The target is dipicolinate synthase subunit B from Eubacteriales, possibly a single domain of it.

Target sequence: MAVKSSLRVHLPVLLTIATNDALAASAQNIGRLLNVKNVFFTPFRQDNHEKKPASLVADFTLLPKAVEAALEGRQLQPVLLAPAKRTGA

Starting binder sequence: SSSKKEFILIVEFPYKKKNINEEEVKKIVERIESKIKKIVKDVEVELIKFSPKYGIFAIKITLDRELSYEEYEKIAEILKEEQKELEQ

Folding the sequences together gives this model.
């Protein structure tokens, strides 16, 4: 619902997602939002594809660039990033 | 509309603490807003989703002016640090 008011006035909305069911229970909502004209996403990745395969987390270091792109009406690409490479504890 | 809303940032925060109540979430949101307001005074931060069944809450950050790249970086760092704390 928050996205609806921005579409009325043509302001961009940037979504920075971080959810463990993005590719499961939330997948239909995310897919629909990916196709909304003034809605953009901070690029995201599977943060742990082996242990949390449905989880997507936006890369917050890309937030400033994603904002600049969204303000110009563009989706920063690639929106789907390579899985996280961190290993360890 | 004559109300200027230059940009809207919506951020979802998963959390691990079970049985968190809405008042605890509101305090977290107030903390986040306080930190962001040290960077941008004219920001509006609003709790827009609290889903204890799924362990998620979301905030809407409304900016009414253009921010510099550095200001966006500082906000991103705040949000990343808060996300990390909530996942513990």
């Amino acid at each position: 619902m928050a996205v609806k008011s921005s579409l009325r006035v043509h302001l961009p909305v940037l979504l920075t997602i971080a959810t463990n069911d993005a590719l499961a229970a939330s997948a239909q909502n995310i897919g629909r939002l990916l196709n909304v004209k003034n809605v953009f996403f901070t690029p995201f990745r599977q943060d742990n594809h082996e242990k949390k395969p449905a989880s997507l987390v936006a890369d917050f270091t890309l937030l400033p660039k994603a904002v600049e792109a969204a303000l110009e009406g563009r989706q920063l690409q690639p929106v789907l990033l390579a899985p996280a490479k961190r290993t360890g504890a | 509309s004559s109300s200027k809303k230059e940009f809207i940032l919506i951020v979802e925060f998963p959390y691990k603490k079970k049985n968190i109540n809405e008042e605890e979430v509101k305090k977290i949101v107030e903390r986040i807003e306080s930190k962001i307001k040290k960077i941008v005074k004219d920001v509006e931060v609003e709790l827009i989703k609290f889903s204890p069944k799924y362990g998620i809450f979301a905030i809407k950050i409304t900016l009414d002016r253009e921010l510099s790249y550095e200001e966006y970086e500082k906000i991103a760092e705040i949000l990343k640090e808060e996300q990390k704390e909530l996942e513990q």

All structures and effects described here are computed by a structural model and have not been verified by measurement.

For the Y72F candidate, the predicted strength of binding shrinks relative to the starting design. Tyr72, in the binder's second helix, rests against target Pro64 and Val67, whereas with phenylalanine the model cannot place the binder reliably. The edit removes only a hydroxyl, which suggests that this group matters, although no hydrogen bond to the target explains why. The starting design remains the template, the best design so far and the basis for the next edit.

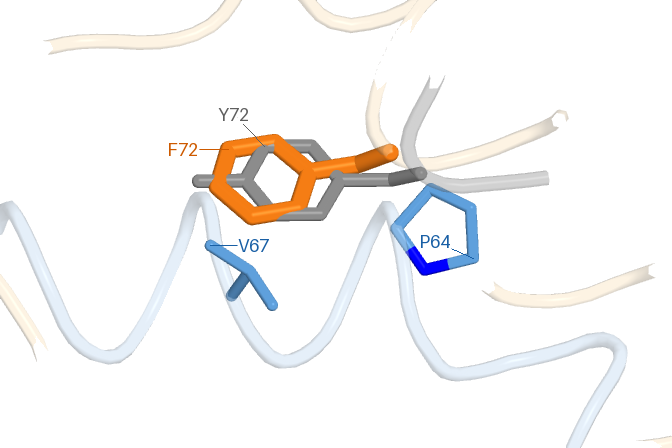
Y72F beside target Pro64 and Val67, with the old side chain in gray, the new one in orange and target residues in blue. The close-ups each come from a single predicted structure, whose polar contacts are dashed; the description keeps to bonds found in a majority of the models.

When introduced into this binder, K5W is predicted to impair binding. Lys5 lies in a loop ahead of the binder's first strand and makes no lasting contact with the target. With tryptophan there, the binding arrangement becomes uncertain. A bulky ring may be harder to accommodate than a flexible, charged chain, and the edit is dropped.

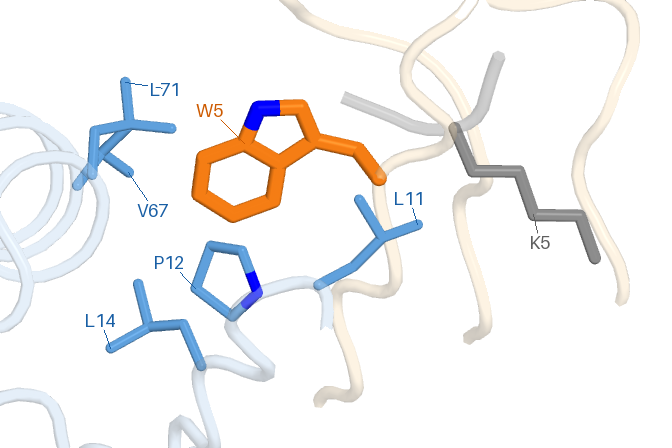
K5W with target Leu11, Pro12, Leu14, Val67 and Leu71.

According to the prediction, the E87Q candidate binds the target better than the template. Glu87, near the end of the binder's second helix, forms a salt bridge with target Lys52, while the neutral glutamine has no regular partner. Elsewhere, binder Val11 gains a contact with target Thr16. The salt bridge thus appears dispensable, and releasing it may let the first strand sit more closely. E87Q enters the template.

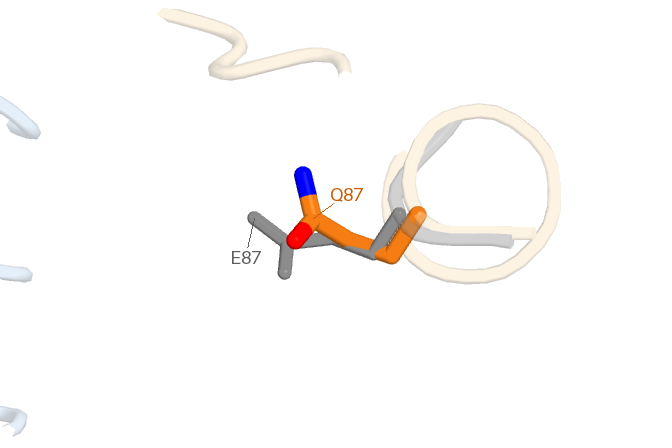
E87Q, with the old binder laid onto the new pose and no target residue close enough to be drawn.

By the model's reckoning, the L67T candidate is a much stronger binder than the template. Neither leucine nor threonine at this binder loop position touches the target consistently, but nearby binder Arg65 now lies against target Pro12 and Leu71. The effect is probably indirect: a smaller, more polar residue may reshape the loop so that the long arginine chain reaches these nonpolar side chains. L67T is carried forward.

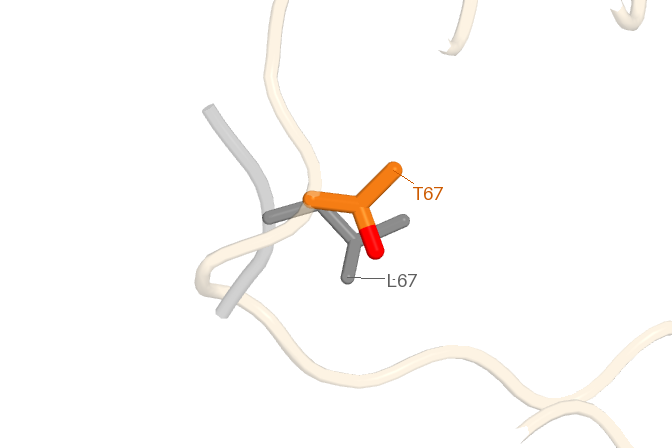
L67T, with no target residue close enough to be drawn.

F13Y in the binder is likely on par with the template. Phe13, on the first strand, has no stable target contact, and tyrosine only grazes target Phe60. The added hydroxyl seems to find little to do, and the template keeps phenylalanine.

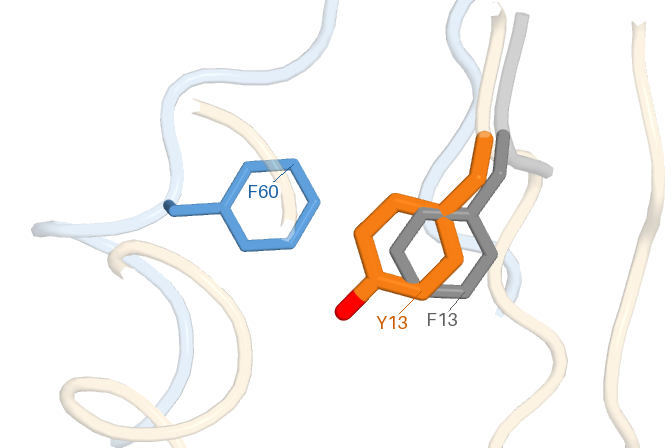
F13Y near target Phe60.

For the E12Y candidate, the computed strength of binding falls sharply. Glu12, on the binder's first strand, pairs through its backbone with target Thr16, contacts Ile17 and hydrogen-bonds to the backbone of Ala18. Tyrosine keeps the pairing and touches both Ile17 and Ala18, but loses the hydrogen bond to Ala18. Aromatic contact appears to be a poor substitute for a carboxylate that can accept a bond from the target's main chain. The edit is discarded.

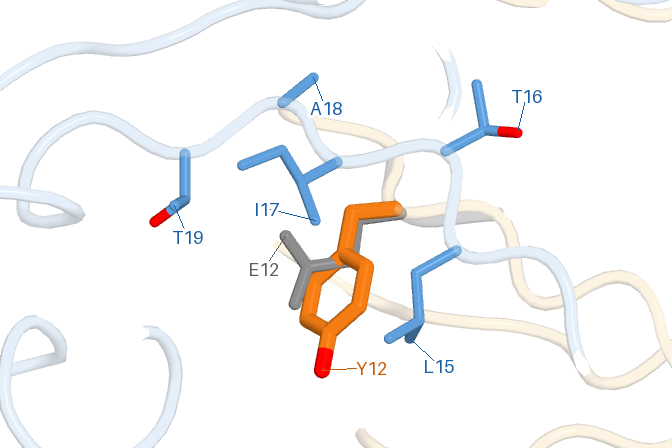
E12Y with target Leu15, Thr16, Ile17, Ala18 and Thr19.

Introduced together, F7D/V11A is predicted to impair binding severely. Both positions are on the binder's first strand, where Phe7 fits among target Pro12, Leu14, Val67, Ala70 and Leu71, and Val11 meets Thr16 and Phe60. The candidate has no dependable docking position. Aspartate would put a charge into a hydrophobic patch and alanine would cover less surface than valine, but their effects cannot be separated. Neither is kept.

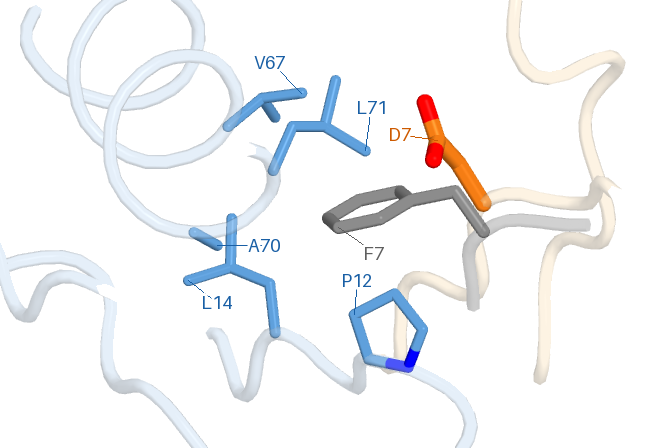
F7D, laid onto the earlier design's pose, with target Pro12, Leu14, Val67, Ala70 and Leu71.

The K80E/Q83Y candidate, according to the prediction, binds better than the template. Lys80 and Gln83, in the binder's second helix, both contact target Phe60. Glu80 preserves that contact despite the reversed charge, and Tyr83 reaches Val57 as well as Phe60. A broad ring plausibly suits these nonpolar residues better than an amide does, although the gain can be credited only to the pair. Both edits join the template.

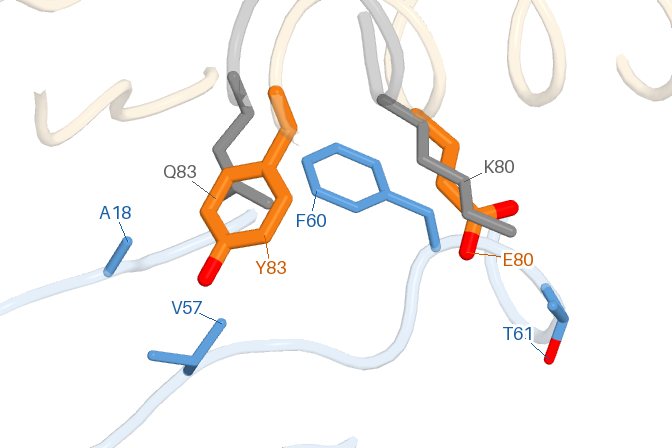
K80E/Q83Y with target Ala18, Val57, Phe60 and Thr61.

The model rates the E12Y/F13Y candidate a much weaker binder than the template. Binder Glu12 now hydrogen-bonds to target Thr19 in addition to its links with Thr16, Ile17 and Ala18, while binder Phe13 stays clear of the target. With two tyrosines on this stretch of strand, no convincing complex emerges. The earlier single edits point to the loss of glutamate as the likelier cause, and the template is unchanged.

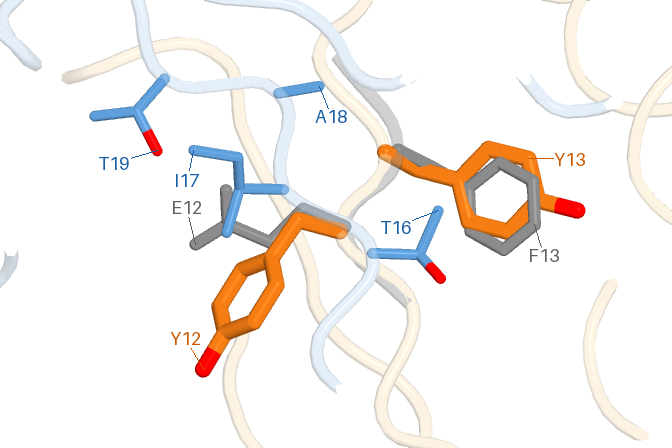
E12Y/F13Y, laid onto the earlier design's pose, with target Thr16, Ile17, Ala18 and Thr19.

E12Y alone, made on the current template, likely gives a far poorer binder. Tyr12 retains the backbone pairing with target Thr16 and the contact with Ile17, but gives up all interaction with Ala18 and Thr19. Since the strand pairing survives, the result supports a specific role for the glutamate's hydrogen bonds. Glu12 stays.

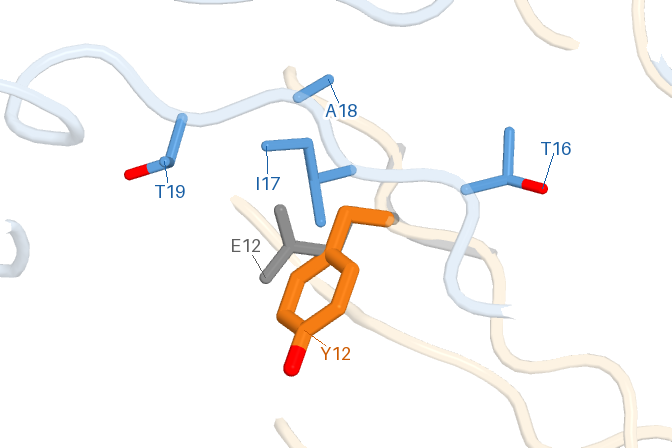
E12Y with target Thr16, Ile17, Ala18 and Thr19.

For the Y15Q candidate, the modelled strength of binding drops steeply. Position 15 is in the loop after the binder's first strand, and neither residue there engages the target steadily. Even so, the binder moves: its Ile8 loses a backbone hydrogen bond with target Pro12, its Val11 leaves target Phe60, and its Glu12 loses the bond to the backbone of target Ala18. Tyr15 may brace the binder's own structure and so keep the strand aligned. It is retained.

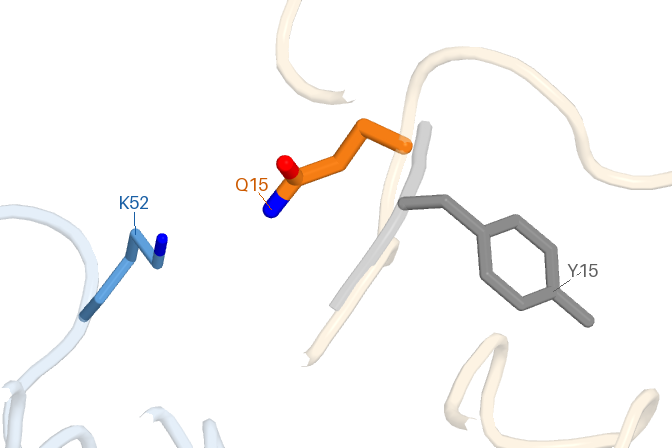
Y15Q, with the old binder laid onto the new pose and target Lys52 drawn.

When placed in this binder, L79K is expected to impair binding greatly. Leu79, in the second helix, sits against target Phe60, and with lysine the model finds no trustworthy fit. Burying a charge where leucine meets an aromatic ring is probably costly, so the edit is set aside.

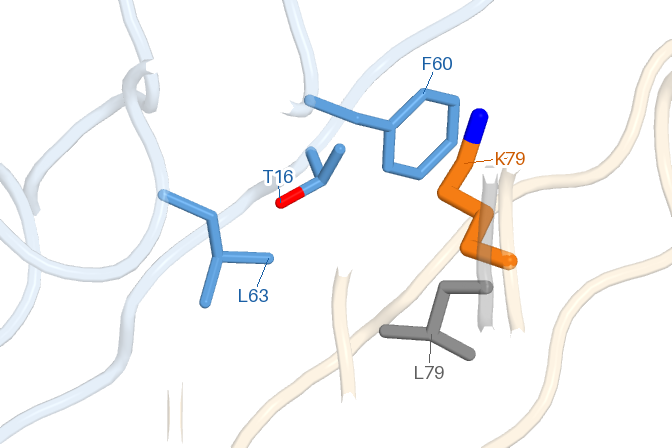
L79K, laid onto the earlier design's pose, with target Thr16, Phe60 and Leu63.

According to the prediction, the I8F/Y15Q candidate binds far worse than the template. Ile8, on the binder's first strand, contacts target Leu11 and Val13 and forms backbone hydrogen bonds with Pro12 and Leu14, while binder Tyr15 has no persistent target partner. The candidate's placement on the target is unresolved. Phenylalanine might crowd the paired strands, but Y15Q alone could account for the loss. Neither edit is adopted.

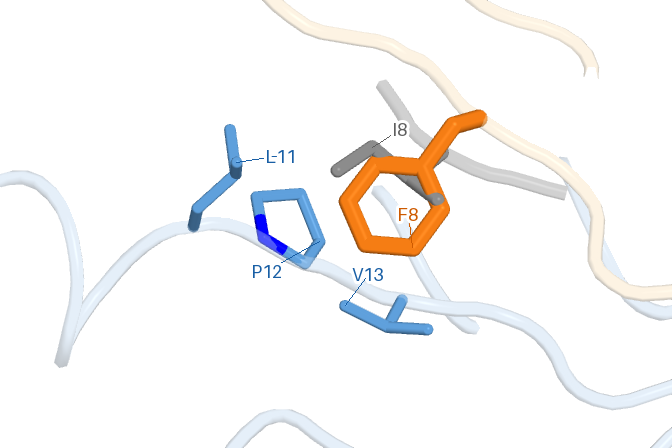
I8F, laid onto the earlier design's pose, with target Leu11, Pro12 and Val13.

By the model's reckoning, the F13Y/Y15Q candidate is a far weaker binder than the template. Neither binder Phe13 nor Tyr15 holds a target contact, yet changing both leaves the docking in doubt. Given the single edits, removal of the ring at position 15 is the more probable cause. The template stands.

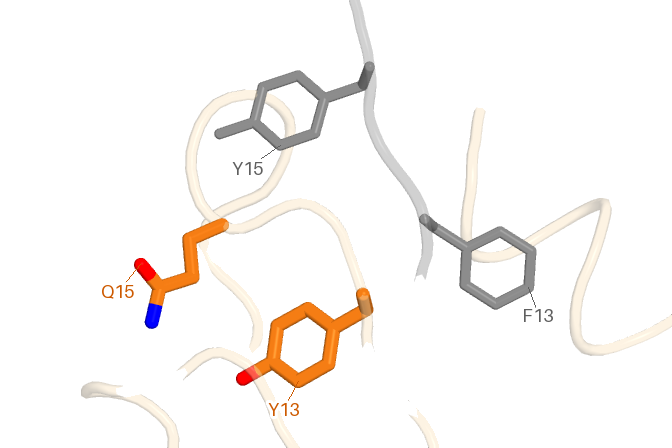
F13Y/Y15Q, with no target residue close enough to be drawn.

Y83V likely makes a much poorer binder than the template. Tyr83 in the binder's second helix spans target Val57 and Phe60, whereas valine reaches only Phe60 and the binder shifts position. Hydrophobicity alone seems insufficient here, as valine is short and, being branched near the backbone, also less suited to a helix. Tyr83 is kept.

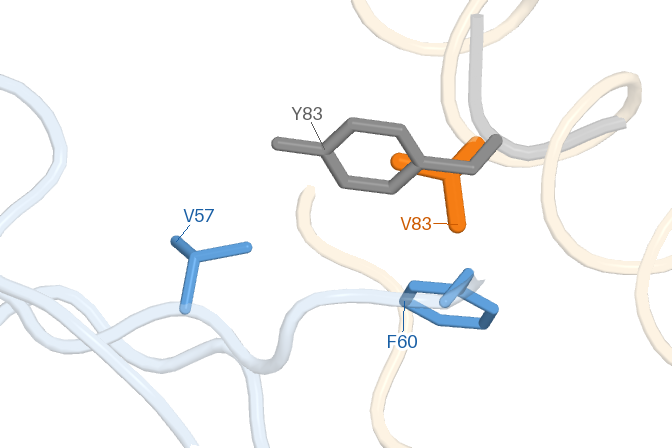
Y83V with target Val57 and Phe60.

For F13Y on the current template, the predicted strength of binding stays about the same. Where binder Phe13 has no steady partner, tyrosine just brushes target Ala18, and neighbouring binder Glu12 loses its contact and hydrogen bond with that residue. The bond to Ala18 may therefore not be decisive alone, and the E12Y results may also reflect tyrosine's bulk at position 12. The edit is not adopted.

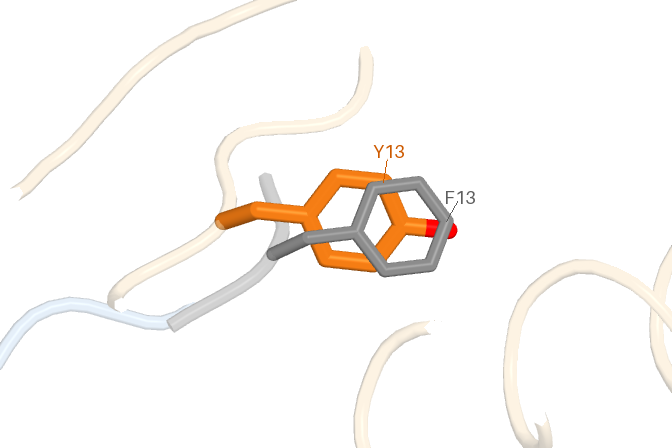
F13Y, with no target residue close enough to be drawn.

When introduced into this binder, L9W is predicted to weaken binding drastically. Leu9, on the first strand, nestles against target Leu14 and Leu63, and the tryptophan candidate cannot be docked with any certainty. The large ring probably overfills a space suited to leucine, and the edit is dropped.

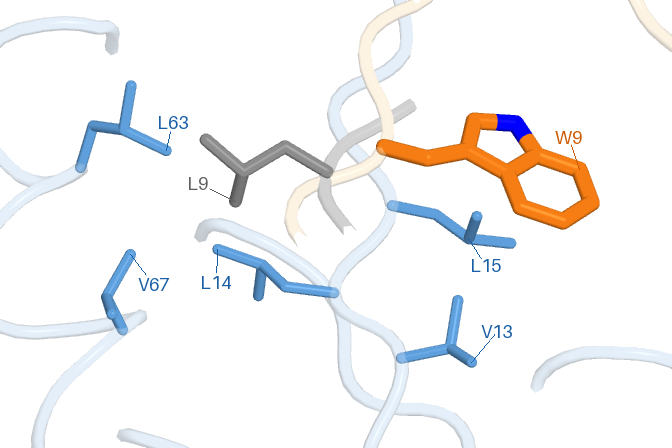
L9W with target Val13, Leu14, Leu15, Leu63 and Val67.

The best design overall carries L67T/K80E/Q83Y/E87Q. It is predicted to bind far better than the starting design, with a confidently modelled interface.

Final binder sequence: SSSKKEFILIVEFPYKKKNINEEEVKKIVERIESKIKKIVKDVEVELIKFSPKYGIFAIKITLDRETSYEEYEKIAEILEEEYKELQQ

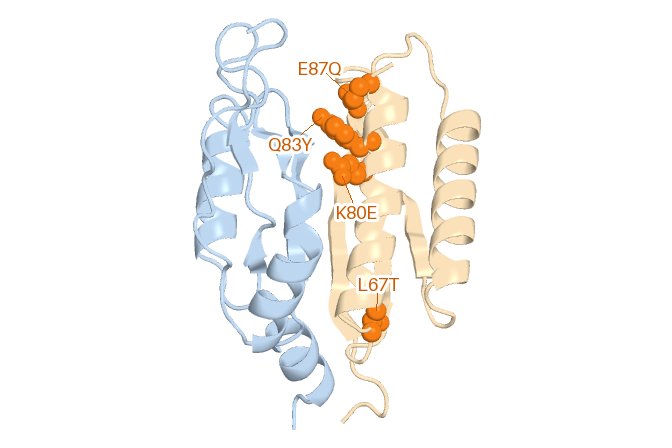
The final complex, with the target in pale blue, the binder in pale orange and the side chains that differ from the start as orange spheres.

For this target, the predictions favor a binder that pairs a strand with target residues Pro12 to Thr16 and covers the adjoining hydrophobic surface with a helix. On the binder's strand, Ile8, Ile10 and Glu12 supply the backbone hydrogen bonds. Phe7, Leu9 and Val11 provide nonpolar side chains of fitting size, and Glu12 adds polar links to target Ala18 and Thr19. On the binder's helix, the preferred residues are tyrosine at 72 against target Pro64 and Val67, leucine at 79 against Phe60, and a large aromatic at 83, accompanied by Glu80, to span Val57 and Phe60.

Binder positions without direct contacts also count: the model prefers tyrosine at 15, threonine at 67 and neutral glutamine at 87, while position 13 accepts either phenylalanine or tyrosine. The predictions argue against burying charge in the hydrophobic contacts, placing bulky rings at binder positions 5, 9 or 12, and trimming the binder's tyrosines at 15, 72 or 83.